The starting design is a 92-residue minibinder that lays its second and third helices, and the loop between them, against an SRPBCC domain-containing protein from Deinococcus.

Target sequence: MPRAARAEITLQAPLERVFELLVDFGAYGRWNPFVVDVTGATRAAEGVQMRFRLLWREGRYIHSDERVTRVQPPANGAALVAWRYDSPLAHWGLLRSERVQTLRRLPNGHTAYTTEEVFHGPAAAFVPVHWVQAGFEAQARAMKDDLSSS

Starting binder: VDDDVEDLSDDDFEDAIRRARSQLLRMRASLLFNDDDDDEEAIEAFLDFIDNVLDFFDDDDFFDDEDRRRRRRAAEDGLRRILAVLLRRLRQ

The predicted pose of the binder on its target:
């Protein structure tokens, strides 16, 4: 049975604004309650390596080394930003996961946002998927709040 | 599924993790005499992983309550497989 975390939300903002929020790693510390800090890069681009500080549970953080795998800017009503876990555990096949964030333009001009990550390998048993799920949901709500600010 | 075996206690699981950590520390000490930077990086990453698991182990909510027994057994099996892969690679 695959271990997976997923969240969805409708954002009252154009696709282009949501995409720019996701790729601006340098700004995450101002708004993102899950990925609270990013070092090693200020902007998502394919192949970029960075270290995330993740809030798994109140007062408890981990660091995760990641690599951006795909950046698909807005085109034809869609966009995507994805990154994978990229450490020696991943290189040795012990934990493999990729977080994929997809954006779709809705008929009313708003944006459907989805984020999902599936965890594979013997170390996946140690991923607290329900904490990751809660983090994805917290990020999605924070995106809604940030995009509503003027 | 294991109908007759009691839940692994938190102490048994923690003991298994701590034994794995001790083995990794011994392997790291052995590598210092071999000067293999790639193997050292891998062991450090694995020790960081183990330390994170130990840091969160005391949280009652770390394993999903609905599957707690199965999740703990899966974690122990995962740990054994992780150590086997690590030992095989380092002993080539």
């Amino acid at each position: 049975m695959p271990r997976a975390a997923r969240a969805e939300i409708t954002l009252q903002a154009p696709l282009e604004r949501v995409f720019e929020l996701l790729v601006d790693f340098g700004a995450y510390g101002r708004w993102n309650p899950f990925v609270v800090d990013v070092t090693g890069a200020t902007r998502a681009a394919e192949g970029v390596q960075m270290r995330f500080r993740l809030l798994w549970r109140e007062g408890r953080y981990i660091h995760s080394d990641e690599r951006v795998t795909r950046v698909q800017p807005p085109a034809n009503g869609a966009a995507l930003v994805a990154w994978r876990y990229d450490s020696p555990l991943a290189h040795w096949g012990l934990l493999r996961s990729e977080r994929v964030q997809t954006l779709r333009r809705l008929p009313n001009g708003h944006t459907a946002y989805t984020t999902e990550e599936v965890f594979h390998g013997p170390a996946a048993a140690f991923v607290p998927v329900h904490w990751v799920q809660a983090g994805f949901e917290a990020q999605a709500r924070a995106m809604k709040d940030d995009l509503s600010s003027s | 599924v294991d109908d007759d075996v009691e839940d692994l206690s938190d102490d048994d699981f923690e003991d298994a993790i701590r034994r794995a950590r001790s083995q990794l520390l011994r392997m790291r000490a052995s590598l210092l005499f071999n000067d293999d930077d790639d193997d050292e990086e891998a062991i450090e990453a694995f020790l960081d992983f183990i330390d994170n698991v130990l840091d969160f182990f005391d949280d009652d909510d770390f394993f999903d309550d609905e599957d707690r027994r199965r999740r703990r057994r899966a974690a122990e099996d995962g740990l054994r497989r992780i150590l086997a892969v690590l030992l095989r690679r380092l002993r080539q």

Helix 2 runs from the target's P88, L89 and W92 to its W56, R60 and I62. The loop meets the target's R57, P128, H130 and W131, and helix 3 returns across the target's A125, P122 and L94. In the middle, side chains from all three binder helices gather around the target's F126.

All structures and binding outcomes here are computed, not measured. Each design makes one swap in the incumbent, the best binder so far, which at first is the starting design.

We begin in the binder's loop. For the F62I variant, the predicted strength of binding shrinks sharply. The phenylalanine rests against the target's P128 and W131, whereas the isoleucine variant cannot be placed on the target with confidence. Proline and tryptophan both offer ring surfaces, which an aromatic side chain probably covers better than a short, branched one.

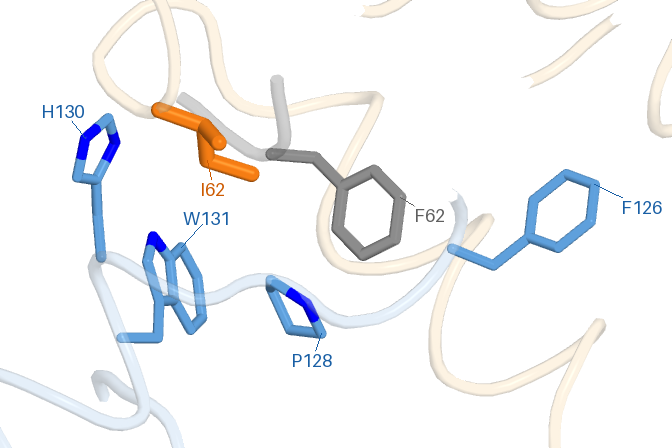
The F62I swap beside target F126, P128, H130 and W131, with the old side chain in gray, the new one in orange and target residues in blue. Each close-up shows one of several predicted models, with close polar atoms joined by dashes; the text follows the consensus of the predictions, so the two can differ.

With R71Y in place on helix 3, the binder is predicted to underperform the incumbent. The arginine lies near a like charge, the target's R3, but it also touches the target's A125 and hydrogen-bonds to that residue's backbone. Tyrosine yields no reliable complex, so we can only infer that arginine's reach and hydrogen bonding are worth more than relief from the repulsion.

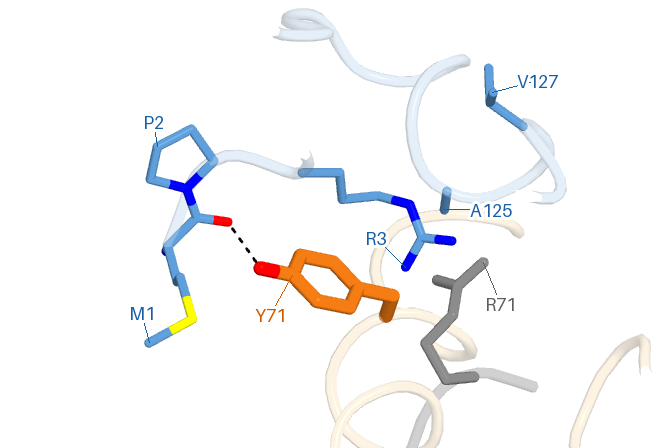
The R71Y swap with target M1, P2, R3, A125 and V127.

Against the incumbent, the loop variant D59W loses on predicted affinity. The aspartate forms a salt bridge with the target's R57 and touches its W131, while tryptophan finds no steady partner. Hydrogen bonds also vanish between binder D61 and target W131, and between binder R71 and the backbone of target A125. The charge pair may help to position its neighbors.

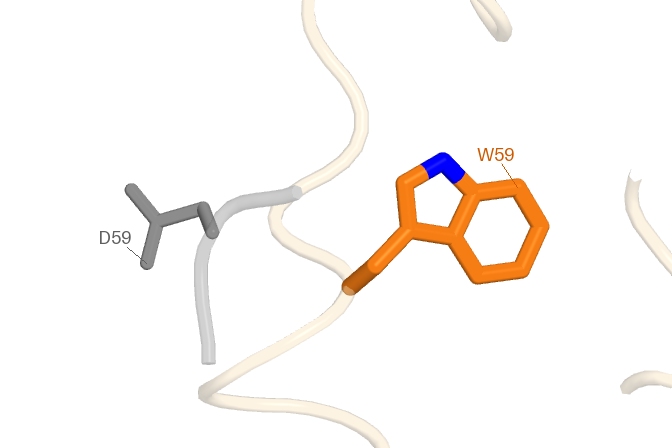
The D59W swap, with the old binder laid onto the new pose and no target residue near enough to draw.

Given G78F on helix 3, the binder is expected to hold the target much more loosely. The glycine only grazes the target's P122 and F126, and with phenylalanine no trustworthy arrangement emerges. A plausible reading is that the helix passes too close to the target here to admit a ring.

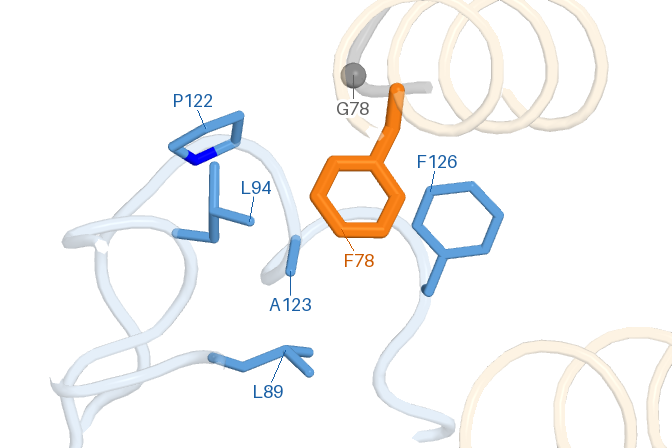
The G78F swap among target L89, L94, P122, A123 and F126.

For the binder carrying F56L, the modelled association is disfavored relative to the incumbent. At the end of helix 2, the phenylalanine touches the target's W56, R60, I62 and W131. The leucine variant has no dependable placement. Leucine is still hydrophobic, which suggests that this site also rewards the size and flat face of a ring.

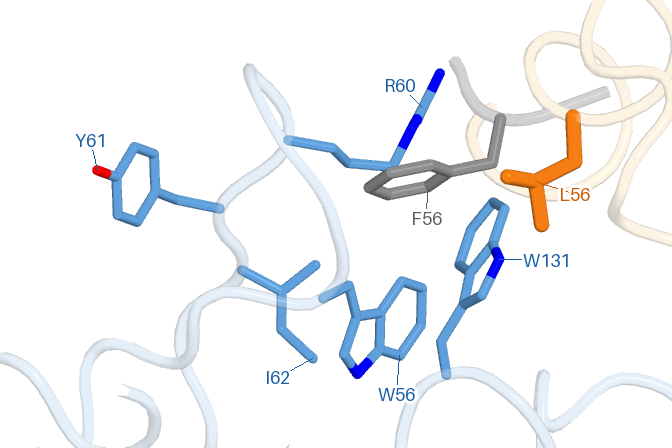
The F56L swap with target W56, R60, Y61, I62 and W131.

For the I82L variant, computed binding weakens. From helix 3, the isoleucine nestles against the target's L94, P122 and A123; with leucine, the binder's position is uncertain. These side chains are the same size and differ in where they branch, so the patch appears sensitive to shape.

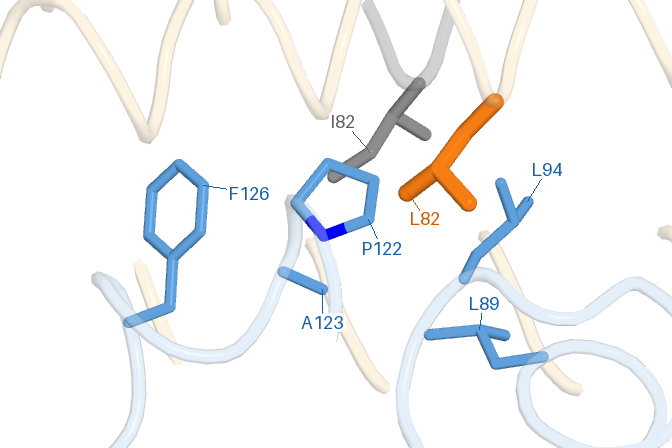
The I82L swap with target L89, L94, P122, A123 and F126.

With R81K in place, the binder roughly matches the incumbent in predicted affinity. Arginine and lysine both lean from helix 3 onto the target's P122, presumably through their long hydrocarbon stems. The hydrogen bond from binder R71 to the backbone of target A125 is lost at no evident net cost. A tie leaves the incumbent in place, so arginine stays.

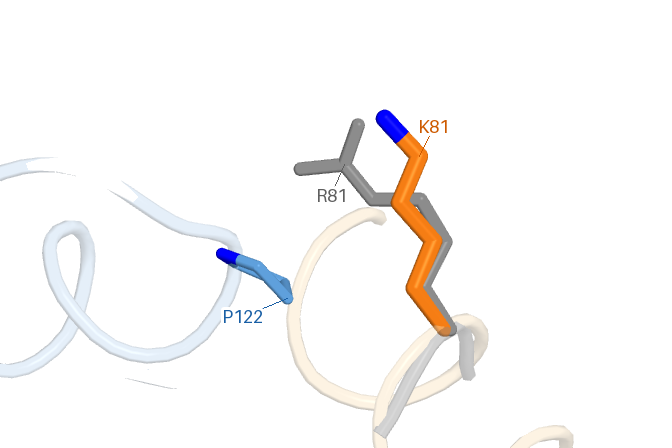
The R81K swap beside target P122.

Against the incumbent, the D39L variant wins on predicted affinity by a wide margin. The aspartate, early in helix 2, has no lasting contact with the target. Leucine reaches the target's W92, and binder A45 gains contact with target L89. Covering a tryptophan with a nonpolar side chain likely anchors this end of the helix. The D39L design becomes the incumbent.

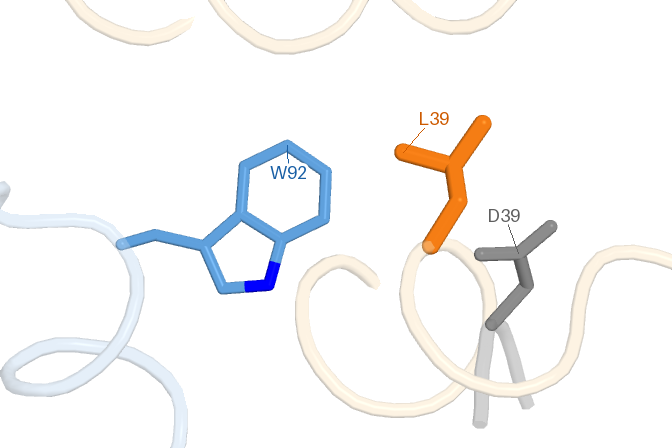
The D39L swap beside target W92.

With I82N added, the binder is predicted to bind far more loosely than this new incumbent. Isoleucine fits against the target's L94, P122 and A123, but asparagine gives no convincing complex. Those nonpolar side chains offer an amide no hydrogen bonds. Taken with I82L, this suggests that the site needs both hydrophobicity and a particular shape.

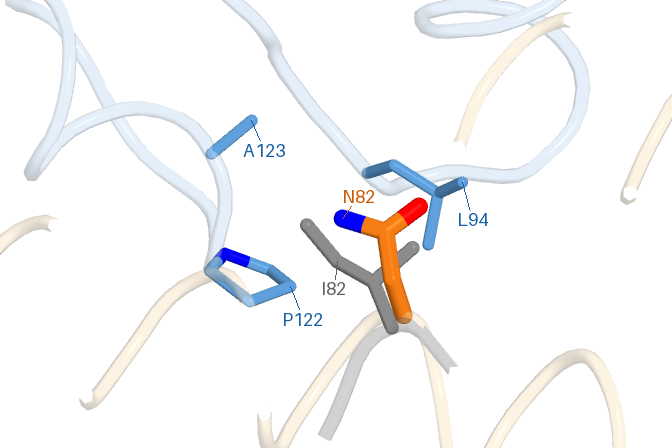
The I82N variant laid onto the earlier design's pose, with target L94, P122 and A123.

For the binder carrying E41F, computed association is strongly disfavored relative to the incumbent. The glutamate on helix 2 lies against the target's P88, and the phenylalanine variant cannot be positioned reliably. A ring often suits a proline, so the old contact does not explain the loss.

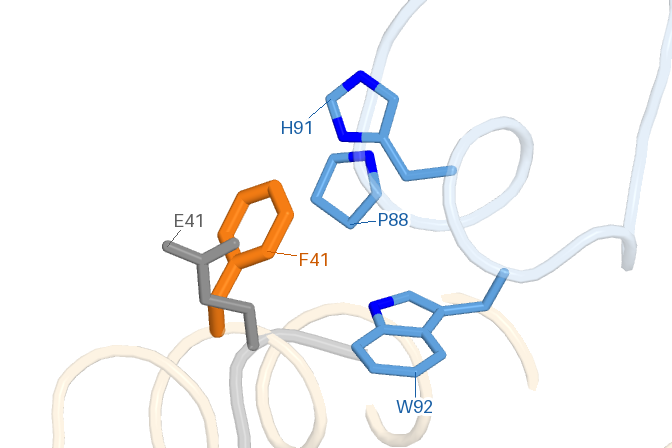
The E41F swap with target P88, H91 and W92.

For the R81A variant, the expected strength of binding falls. Arginine leans on the target's P122, which alanine scarcely reaches. Since lysine serves about as well as arginine, length probably matters here, although these designs do not separate length from positive charge.

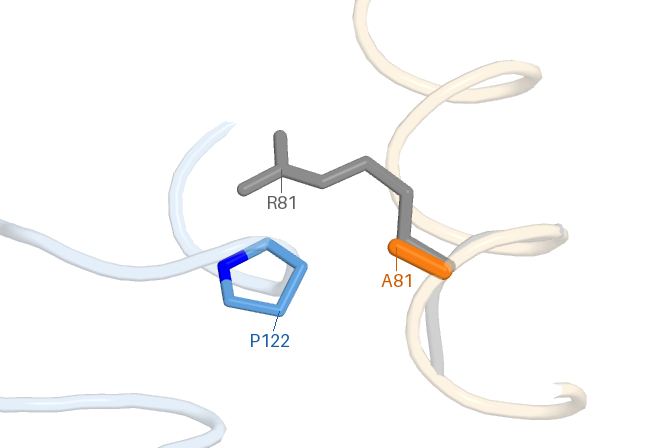
The R81A swap beside target P122.

With F63S in the loop, the binder is predicted to fall far short of the incumbent. The phenylalanine merely brushes the target's A125 and H130, and serine makes no stable contact. Changes spread further, however: binder F49 loses target A123, while binder F56 leaves target R60 and I62 and meets P128. The ring at binder position 63 may support the loop's shape, and through it the seating of helix 2.

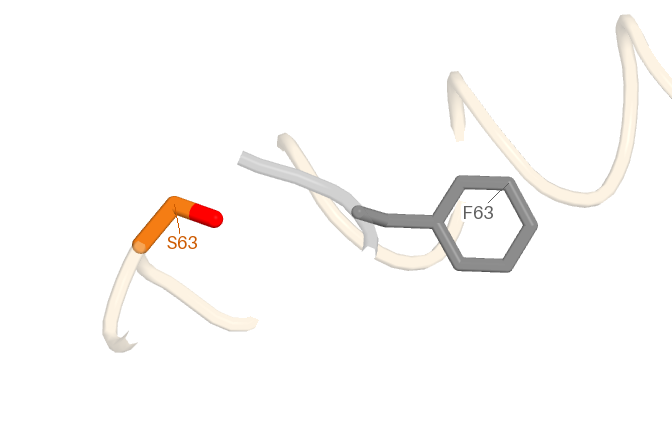
The F63S swap, with the old binder laid onto the new pose and no target residue near enough to draw.

Against the incumbent, the G78Y variant loses heavily on modelled affinity. Glycine just skims the target's P122, and tyrosine leaves the complex unresolved. As with phenylalanine, the likely cause is a ring crowding a close approach between helix 3 and the target.

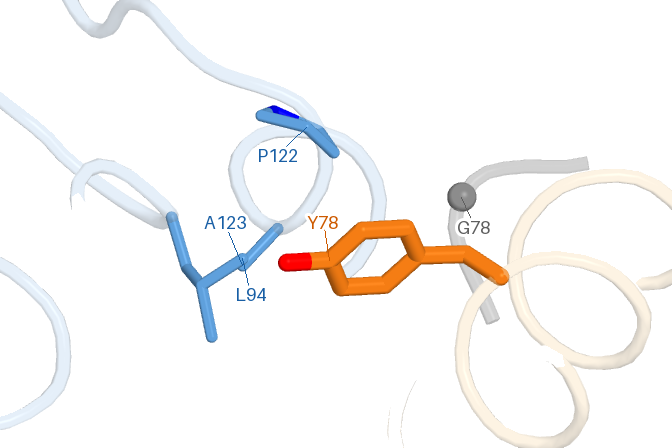
The G78Y swap with target L94, P122 and A123.

Given A75I on helix 3, the binder is predicted to grip the target more tightly. Alanine touches the target's F126; isoleucine keeps that contact and extends to the target's A125. Elsewhere, binder F46 meets target F126, binder F49 meets target L95, and binder R71 gains a hydrogen bond to the backbone of target F126. The larger side chain seems to fill spare room and settle the surrounding interface. A75I joins D39L in the incumbent.

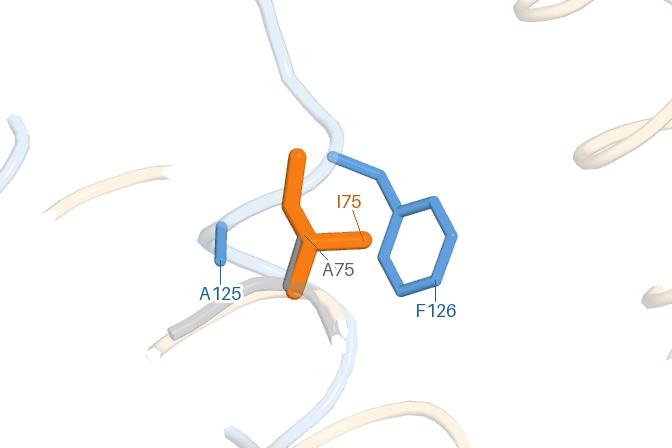
The A75I swap beside target A125 and F126.

For the binder carrying L39V, predicted association is much less favorable than for the incumbent. Valine still touches the target's W92, as leucine does, but binder A45 loses target L89 and binder F49 loses target L95. Leucine's extra reach, or its greater tendency to form a helix, may keep helix 2 seated. Leucine is retained.

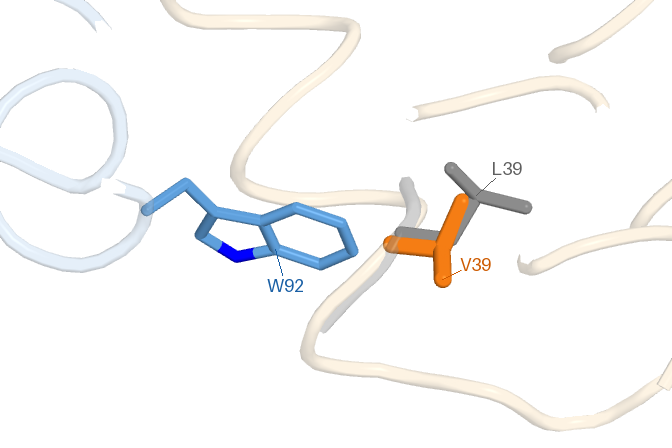
The L39V swap beside target W92.

For the F49Y variant, the predicted strength of binding grows. In the middle of helix 2, phenylalanine contacts the target's L89, L95, A123 and F126. Tyrosine keeps the target's L95 and F126 but trades the others for its W56 and I62. Binder D38 now meets target P88 and W92, and binder A42 meets target L89. In exchange, binder A45 leaves target P88, binder F56 leaves target W56, and a backbone hydrogen bond from binder D55 to target R60 disappears. The new hydroxyl shows no hydrogen bond to the target, so the benefit plausibly comes from rearranged packing. F49Y is kept.

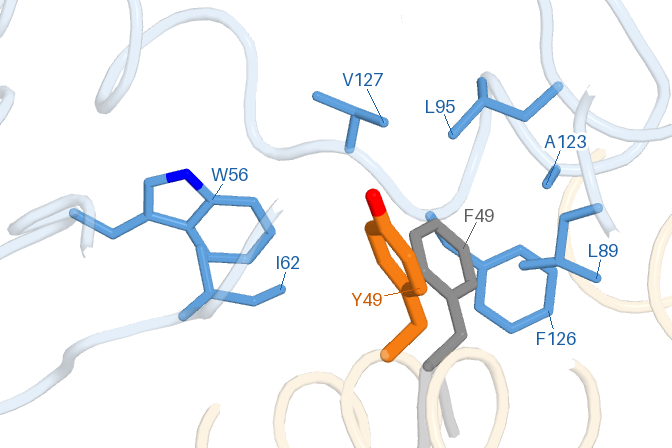
The F49Y swap among target W56, I62, L89, L95, A123, F126 and V127.

The best design overall carries D39L, F49Y and A75I. Its interface is modelled with confidence, and it is predicted to bind far better than the starting design.

Final binder: VDDDVEDLSDDDFEDAIRRARSQLLRMRASLLFNDDDDLEEAIEAFLDYIDNVLDFFDDDDFFDDEDRRRRRRAIEDGLRRILAVLLRRLRQ

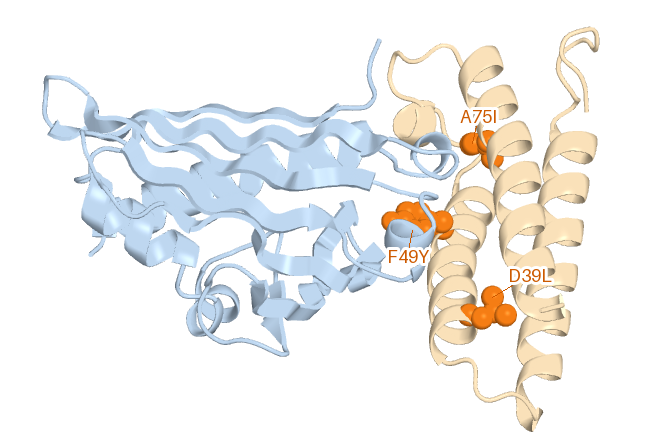
The whole final complex, with the target in pale blue, the binder in pale orange and the side chains changed by D39L, F49Y and A75I as orange spheres.

For this target, the predictions favor a broad hydrophobic face with closely fitted side chains. On binder helix 2, that means leucine at 39 against the target's W92, tyrosine at 49 spanning its W56, I62, L95 and F126, and phenylalanine at 56 beside its R60 and W131. On helix 3, it means isoleucine at 75 over the target's A125 and F126, isoleucine at 82 against its L94, P122 and A123, and a long arginine or lysine at 81. In the loop, the favored binder keeps aromatic rings at 62 and 63 and aspartates at 59 and 61 facing the target's R57, with its own R71 nearby to hydrogen-bond to the target's backbone.

The predictions disfavor large rings at binder positions 41, 59, 71 and 78, a polar side chain at 82, and smaller replacements at 56, 62, 63 and 81 that give up a ring or most of the side chain's length. Even valine for leucine at 39, or leucine for isoleucine at 82, costs predicted affinity. Added hydrophobic bulk is favored where there appears to be room for it and its shape suits the target's surface.